The starting design is a 91-residue minibinder set against a response regulatory domain-containing protein from Cohaesibacter.

Target sequence: MTTIEPNFLIVESWYVVALELQYHVERFFGGRCRIVSSNDLDAVLLGEGAFACIICDTGPVQDLPDDFLRAIQVSKIPLVFTTSCDTFLMGVPGFETVPVLGKPYQVHDLVKAITMVMRASSVPPDSSAQQ

Starting binder sequence: MEKKDLLLSVEEAEKMSPEELDEFFARQVKVLKDGKEEELIKLFGFSDKEAKRMIATLFLAIASFNNKLLLKFDIDVNEILKENFGIKYEQ

The two are predicted to dock like this:
């Protein structure tokens, strides 16, 4: 039996952080995570997988390739940023509607952000959009 | 010290035994405890505040997989999260 489980792309150069993120994502949402370092990031990845959500670390300012950011915008795949960078805490330029989680974040904030962006990409949730 | 001594590619991690991975994480903890923010600032261009955020994030992640490792280095991640970021660690 084939199940429709979310595939998640995790962009995070710190492997142990990516592992923790993978654990929480798979625990709360199911599916599988693909972990990619920001140094190995390539826009082709978005075409290779059917990702239900991207969790992307911004890195220090200027670490994300412009072609990857452009590909994310075109893809319309649900997106959450994580960041250790103060510059991005209020929003990533060009991605003003995308939630940003400041590191270190709590698991419940991660789960809420992922839930929110995934629900916004589906048939509109009615009265449940309170959070 | 180079960035690759602190960062581990997925390909490299998948080739490691559990023991080798634990040893890599132990080196990360030692460098970050001894060098604190300075290594992150030096190698990655972090501000002081960004380095503190990243160290706490790294220690929290490592604690999730091997909290005995942090105890070995006398690191209390719950206190770091509480005192510096107002975060209550749930588990």
């Amino acid at each position: 039996m084939t199940t429709i489980e979310p595939n998640f792309l995790i962009v995070e150069s710190w492997y142990v952080v990516a592992l923790e993120l993978q654990y929480h994502v798979e625990r709360f949402f199911g599916g599988r995570c693909r972990i990619v370092s920001s140094n190995d990031l390539d826009a082709v990845l978005l075409g290779e997988g059917a990702f239900a959500c991207i969790i992307c670390d911004t890195g220090p300012v200027q670490d994300l390739p412009d072609d990857f950011l452009r590909a994310i915008q075109v893809s319309k795949i649900p997106l959450v940023f994580t960041t250790s960078c103060d510059t991005f805490l209020m929003g990533v330029p060009g991605f003003e509607t995308v939630p940003v989680l400041g590191k270190p974040y709590q698991v419940h904030d991660l789960v809420k952000a992922i839930t929110m962006v995934m629900r916004a990409s589906s048939v509109p949730p009615d009265s449940s959009a309170q959070q | 010290m180079e960035k690759k001594d602190l960062l581990l590619s997925v390909e490299e991690a998948e080739k490691m035994s559990p023991e080798e991975l634990d040893e890599f994480f132990a080196r990360q903890v030692k460098v970050l405890k001894d060098g604190k923010e300075e290594e992150l600032i030096k190698l990655f261009g972090f501000s002081d505040k960004e380095a503190k955020r990243m160290i706490a994030t790294l220690f929290l992640a490592i604690a999730s997989f091997n909290n005995k490792l942090l105890l070995k280095f006398d690191i209390d991640v719950n206190e770091i999260l509480k005192e510096n970021f107002g975060i209550k660690y749930e588990q």

The binder's fourth helix lies across the target, running from target S84, C85 and D86, past K103, to the helix bearing V16, V17 and E20. The binder's N-terminal loop and first three helices gather around target W14, Y15 and V16, while its sixth helix and tail cover target P104 and Q106. All structures and effects described here come from computation, not measurement. Each mutant is built on, and compared with, the baseline, meaning the best design so far.

I62R is predicted to diminish binding. In helix 4, I62 rests against target V16, which the arginine only grazes. A long, charged side chain is probably a poor partner for this small hydrophobic one.

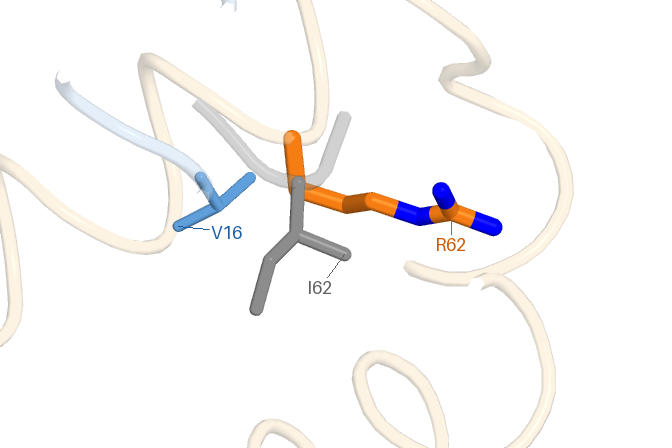
I62R beside target V16, with the old side chain in gray, the new one in orange and target residues in blue. Here and below, any dashes link polar atoms that lie close in one sampled model; a bond that most other predictions lack is treated as absent in the text.

With L6D, the modelled interaction gets much weaker. The loop leucine lies against target W14, whereas the aspartate finds no stable partner. The likely cost is a charge placed beside a broad, largely nonpolar ring.

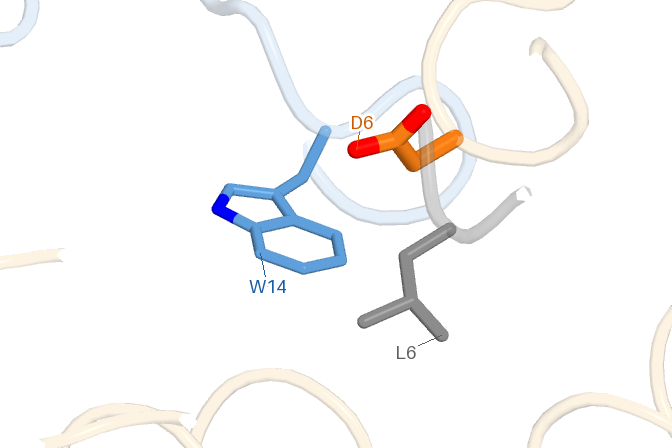
L6D and target W14.

E50D/A56P is predicted to be very damaging. Both positions are in helix 4. E50 touches target S84 and C85; the shorter aspartate hydrogen-bonds to S84 and meets target P60 but leaves C85. A56 brushes target P104, while the proline has no lasting contact, and binder R53 and L81 also come off P104. Proline may distort the helix, though the two changes cannot be separated.

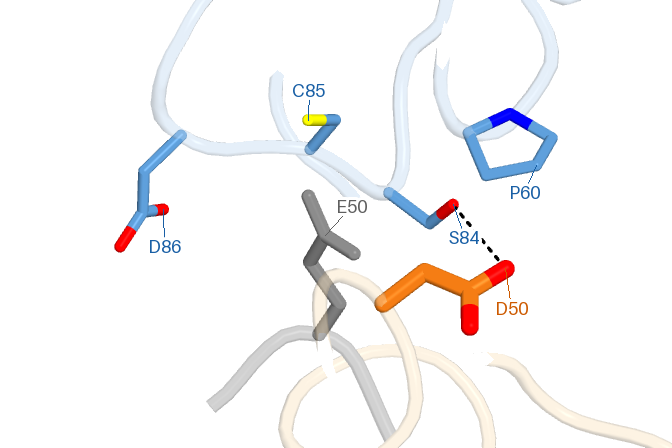
E50D with target P60, S84, C85 and D86.

L7F/A56R is predicted to diminish binding. In the N-terminal loop, phenylalanine meets the same target residues as leucine, S13 and W14, so its extra bulk finds no new partner. The arginine gives up alanine's faint contact with target P104, and binder E50 and R53 leave target S84. Either change could be responsible.

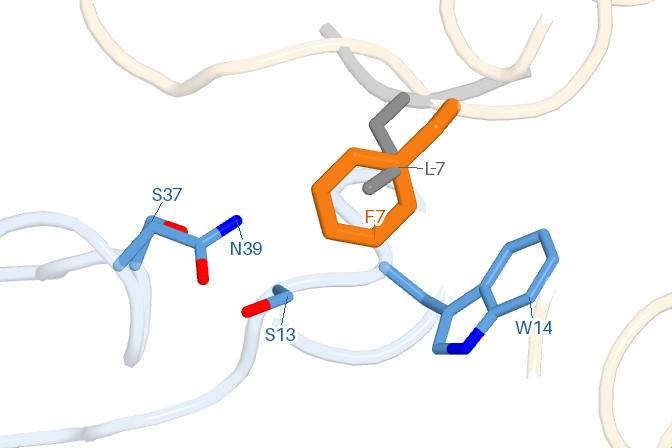
L7F with target S13, W14, S37 and N39.

The modelled interaction gets weaker with R53A/L58W, both in helix 4. R53 forms a salt bridge with target D86, hydrogen-bonds to the backbone of target K103 and lies against target S84 and P104. Alanine makes neither bond and hardly reaches this surface. W58 contacts target W14, as the leucine does. Losing the arginine is a plausible cause, but it is not tested alone.

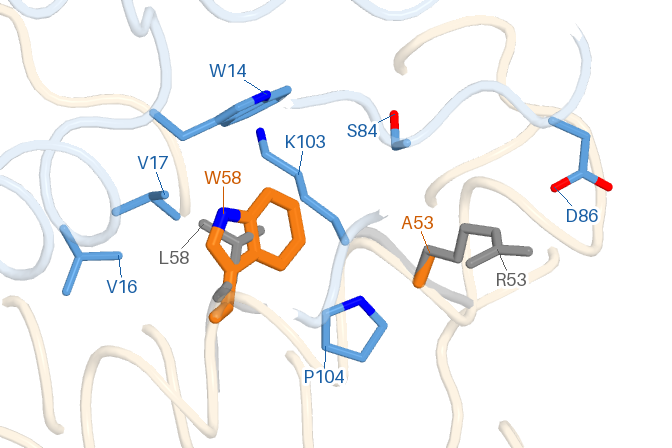
R53A/L58W among target W14, V16, V17, S84, D86, K103 and P104.

E50P is predicted to diminish binding sharply. The proline keeps glutamate's contact with target S84 but loses C85. It lacks the reach and the polar tip of glutamate, and it may also strain the early part of helix 4.

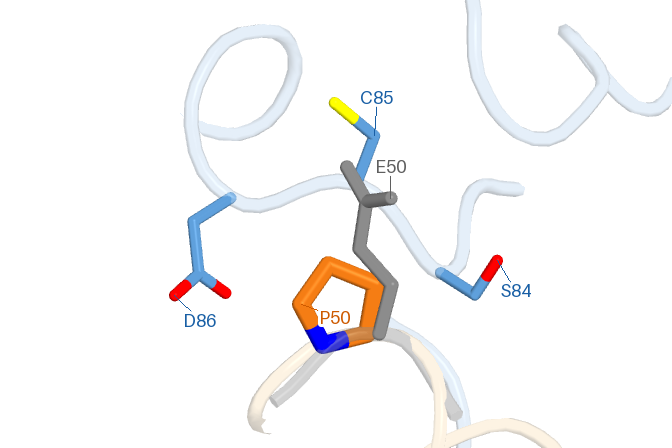
E50P beside target S84, C85 and D86.

A61R is predicted to be severely damaging. In helix 4, A61 nestles against target V16, V17 and E20. With arginine there, the complex can no longer be modelled with confidence, so the new contacts are unknown. The site probably has room only for a small side chain, despite the acidic E20 nearby.

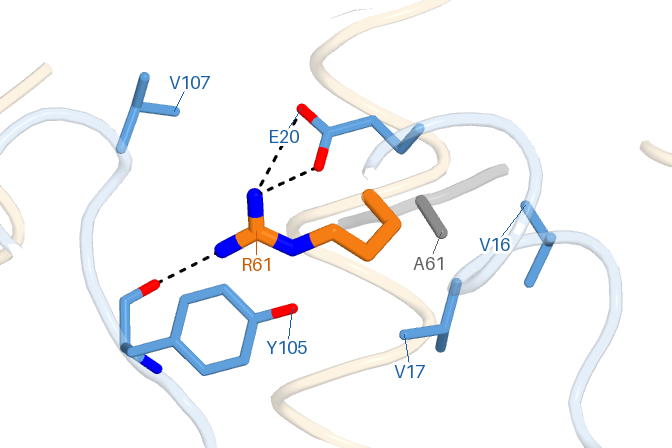
A61R with target V16, V17, E20, Y105 and V107.

K49P/E50P makes the modelled interaction far weaker. In helix 4, K49 lies against target D86, a natural match of charges, and E50 against target S84 and C85. The prolines keep only glancing contact with D86 and S84. E50P is already very costly alone, so the share of K49P is unclear.

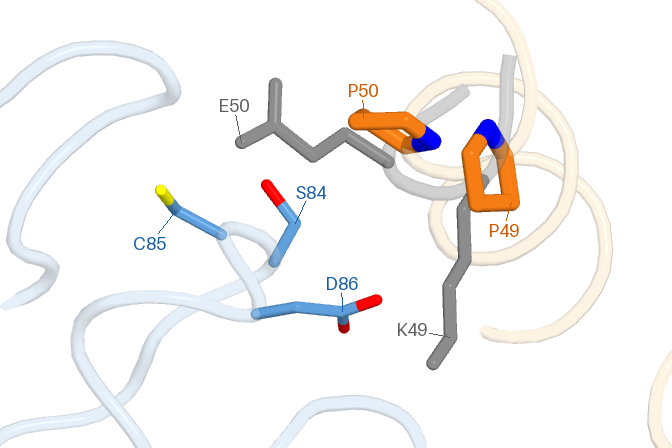
K49P/E50P beside target S84, C85 and D86.

L60S is predicted to boost binding, and this mutant becomes the baseline. Leucine and serine alike only skim target E20 from helix 4, and the one new contact is between binder M54 and target S84. A small polar residue may suit the edge of an acidic site better than leucine, but the contacts do not really explain the gain.

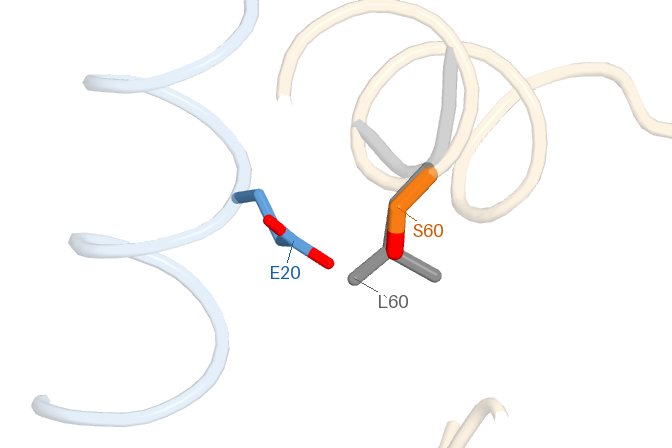
L60S and target E20.

K68M is predicted to be highly damaging. Neither side chain makes a stable target contact from this position in helix 5. Farther off, binder R53 loses target S84 and its hydrogen bond to the backbone of target K103, and binder E50 sits close to the like-charged target D86. The effect seems indirect, perhaps a shift in how helix 4 is seated.

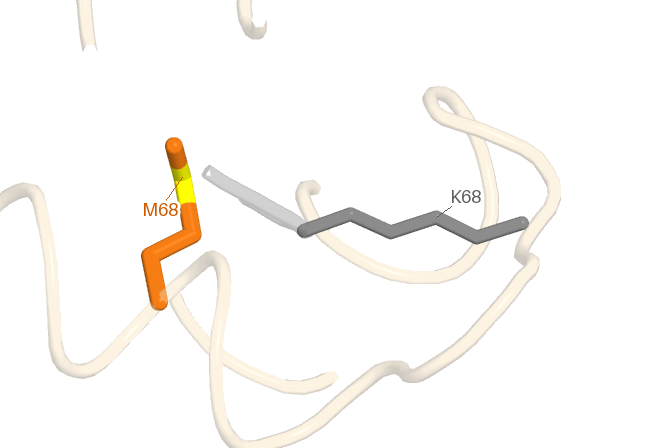
K68M, with the old binder laid onto the new pose and no target residue close enough to draw.

For I62V/F65M, both in helix 4, the modelled interaction gets much weaker. The shorter valine hardly reaches target V16, which isoleucine covers. Methionine keeps phenylalanine's contacts with target V16, L19 and E20 and adds Y23, while binder L6 and F44 leave target W14. Smaller or more flexible side chains may fill this hydrophobic patch less well, though neither change is isolated.

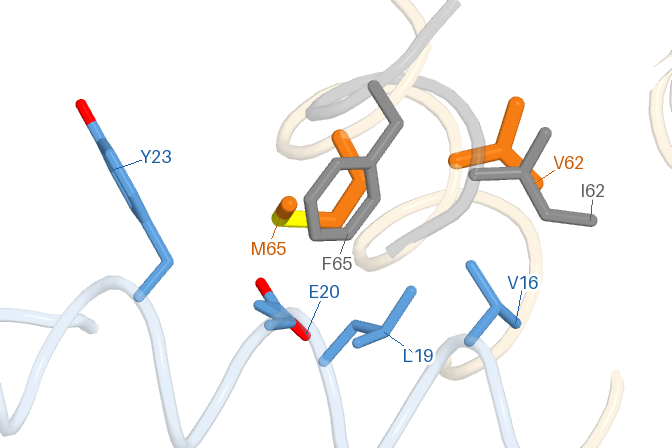
I62V/F65M against target V16, L19, E20 and Y23.

F44E is predicted to diminish binding greatly. From helix 3, F44 sits against target W14, and the glutamate holds no contact at all. As with L6D, an acid replaces a hydrophobic neighbour of the tryptophan, which suggests that this ring prefers nonpolar surroundings.

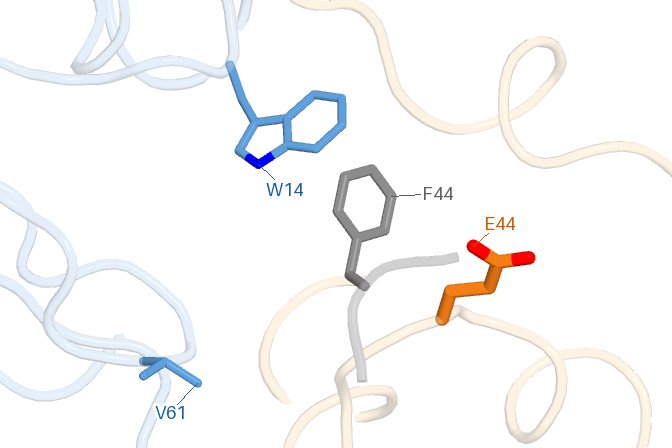
F44E near target W14 and V61.

E50T/E90F is predicted to be strongly damaging. Threonine trades the glutamate's contact with target C85 for target P60 and S84. In the baseline's tail, E90 lies against target Q106 and V107 and hydrogen-bonds to the V107 backbone and to target H108. Phenylalanine cannot make those bonds and only brushes Q106. Either loss, or both, could account for the result.

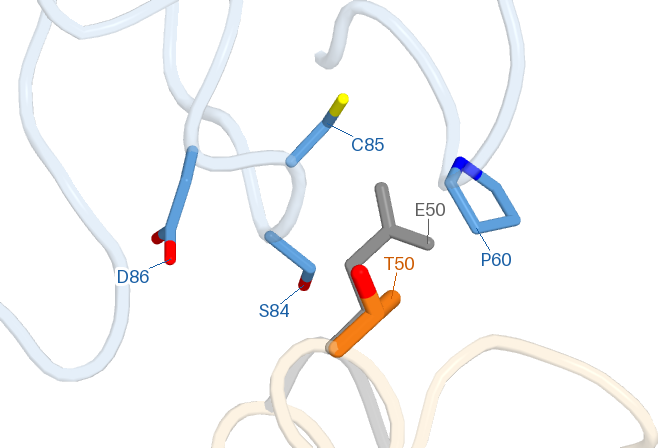
E50T with target P60, S84, C85 and D86.

F25L/I87V weakens the modelled interaction. In helix 2, leucine keeps phenylalanine's contact with target V16. In the tail, I87 covers target P104 and Q106, but valine retains only a light touch on Q106. Both changes remove hydrophobic bulk, and their effects cannot be told apart.

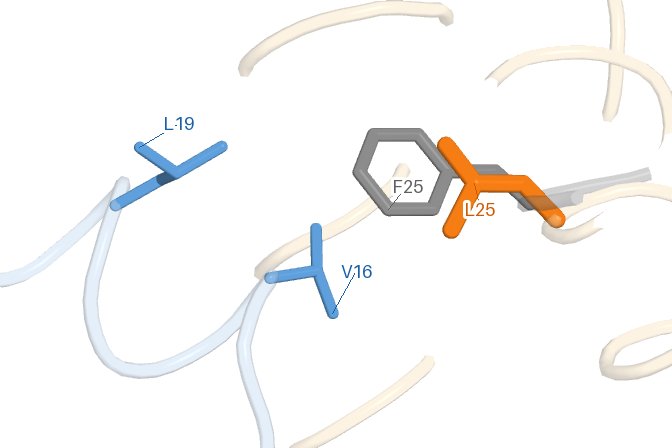
F25L beside target V16 and L19.

F25H is predicted to diminish binding. The histidine contacts target Y15 in place of V16. Nearby, binder L8 and V10 gain backbone hydrogen bonds to the target, but binder V10 comes off target Y15, and binder L6 and F44 off target W14. A polar ring seems to support this hydrophobic cluster less well than phenylalanine.

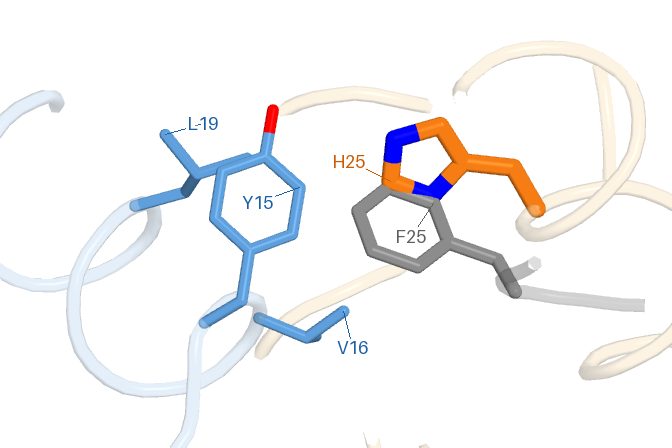
F25H with target Y15, V16 and L19.

F46I is predicted to be tolerated, with binding about the same, and is not carried forward. From the loop before helix 4, both side chains touch target P60, so an aromatic ring appears unnecessary there. Binder M54 loses target S84 at no evident cost.

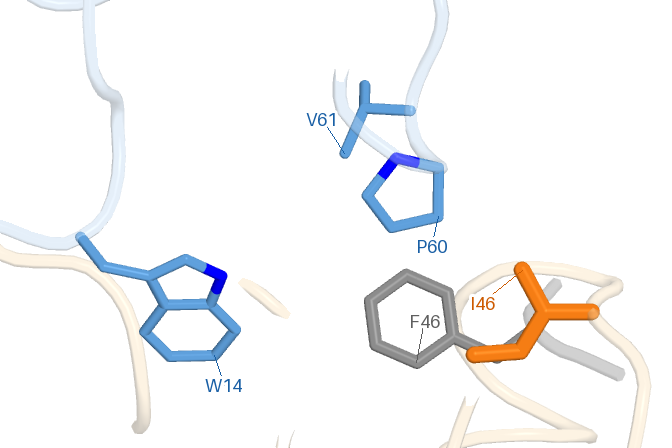
F46I near target W14, P60 and V61.

With V10E/Q28N, the modelled interaction gets far weaker. In helix 1, V10 touches target Y15 and I35, and glutamate keeps only Y15. In helix 2, Q28 grazes target W14 and V16, a contact the shorter asparagine loses. A charge on the nonpolar Y15 and I35 surface is a plausible cause, although the changes are only tested together.

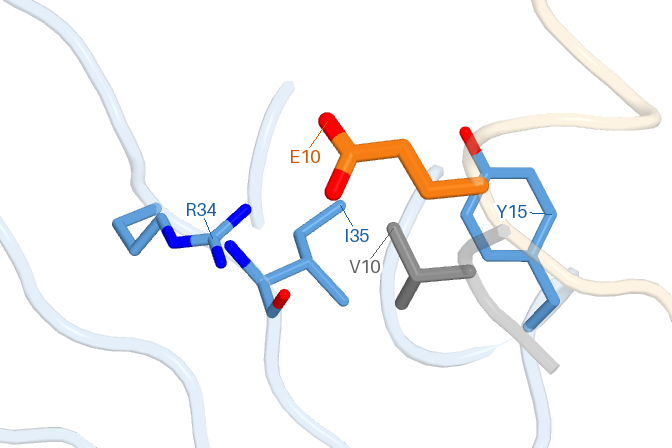
V10E with target Y15, R34 and I35.

S9T/S64T is predicted to be advantageous and becomes the baseline. S9, in the N-terminal loop, has no stable target contact, while threonine reaches target S37. In helix 4, T64 preserves serine's hydrogen bond to target E20 and adds packing against E20 and target Y23. Binder L8 also gains a backbone hydrogen bond with target Y15, and binder L6 leaves target W14. Each threonine adds a methyl group while keeping a hydroxyl, which may improve the fit, but neither can be credited alone.

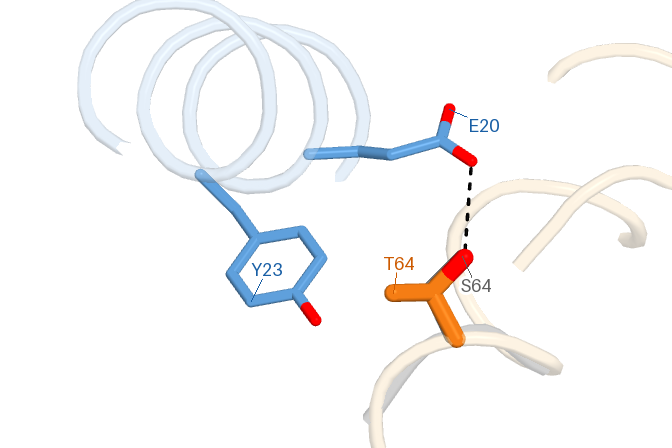
S64T beside target E20 and Y23.

The best design overall carries S9T/L60S/S64T. Its interface is modelled with confidence, and it is predicted to bind far better than the starting design.

Final binder sequence: MEKKDLLLTVEEAEKMSPEELDEFFARQVKVLKDGKEEELIKLFGFSDKEAKRMIATLFSAIATFNNKLLLKFDIDVNEILKENFGIKYEQ

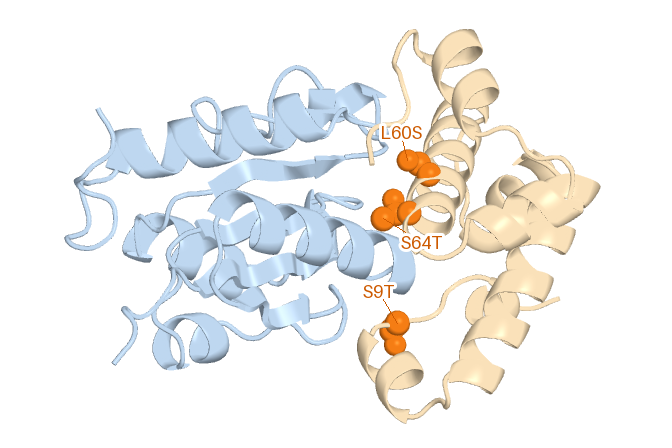
The final complex, with the target in pale blue, the binder in pale orange and the side chains that differ from the start as orange spheres.

For this target, the predictions favor hydrophobic cover over its W14, Y15 and V16. The binder supplies this through L7, V10, F25, F44, M54, L58 and I62, with F65 extending it to target L19 and Y23. The clearest single-change evidence supports nonpolar side chains at binder positions 25, 44 and 62. Position 6 also does better with leucine than aspartate, even though the final design loses that contact. Position 46 accepts either phenylalanine or isoleucine.

Near target E20, the predictions favor compact binder residues: alanine at 61, serine at 60 and, on the evidence of a paired change, threonine at 64 together with threonine at 9. Toward target C85 and D86, they favor long, charged side chains. Every mutant that replaces binder E50 fares far worse, and binder K49 and R53 both form salt bridges with D86 in the final design. Binder I87 on target P104 and Q106, and binder E90 bonded to target V107 and H108, also look worth keeping, although they, like K49 and R53, are only changed in pairs. The things to avoid are charges in the hydrophobic cluster, arginine's bulk at position 61, prolines in helix 4, and the assumption that a residue away from the interface, such as binder K68, is free to change.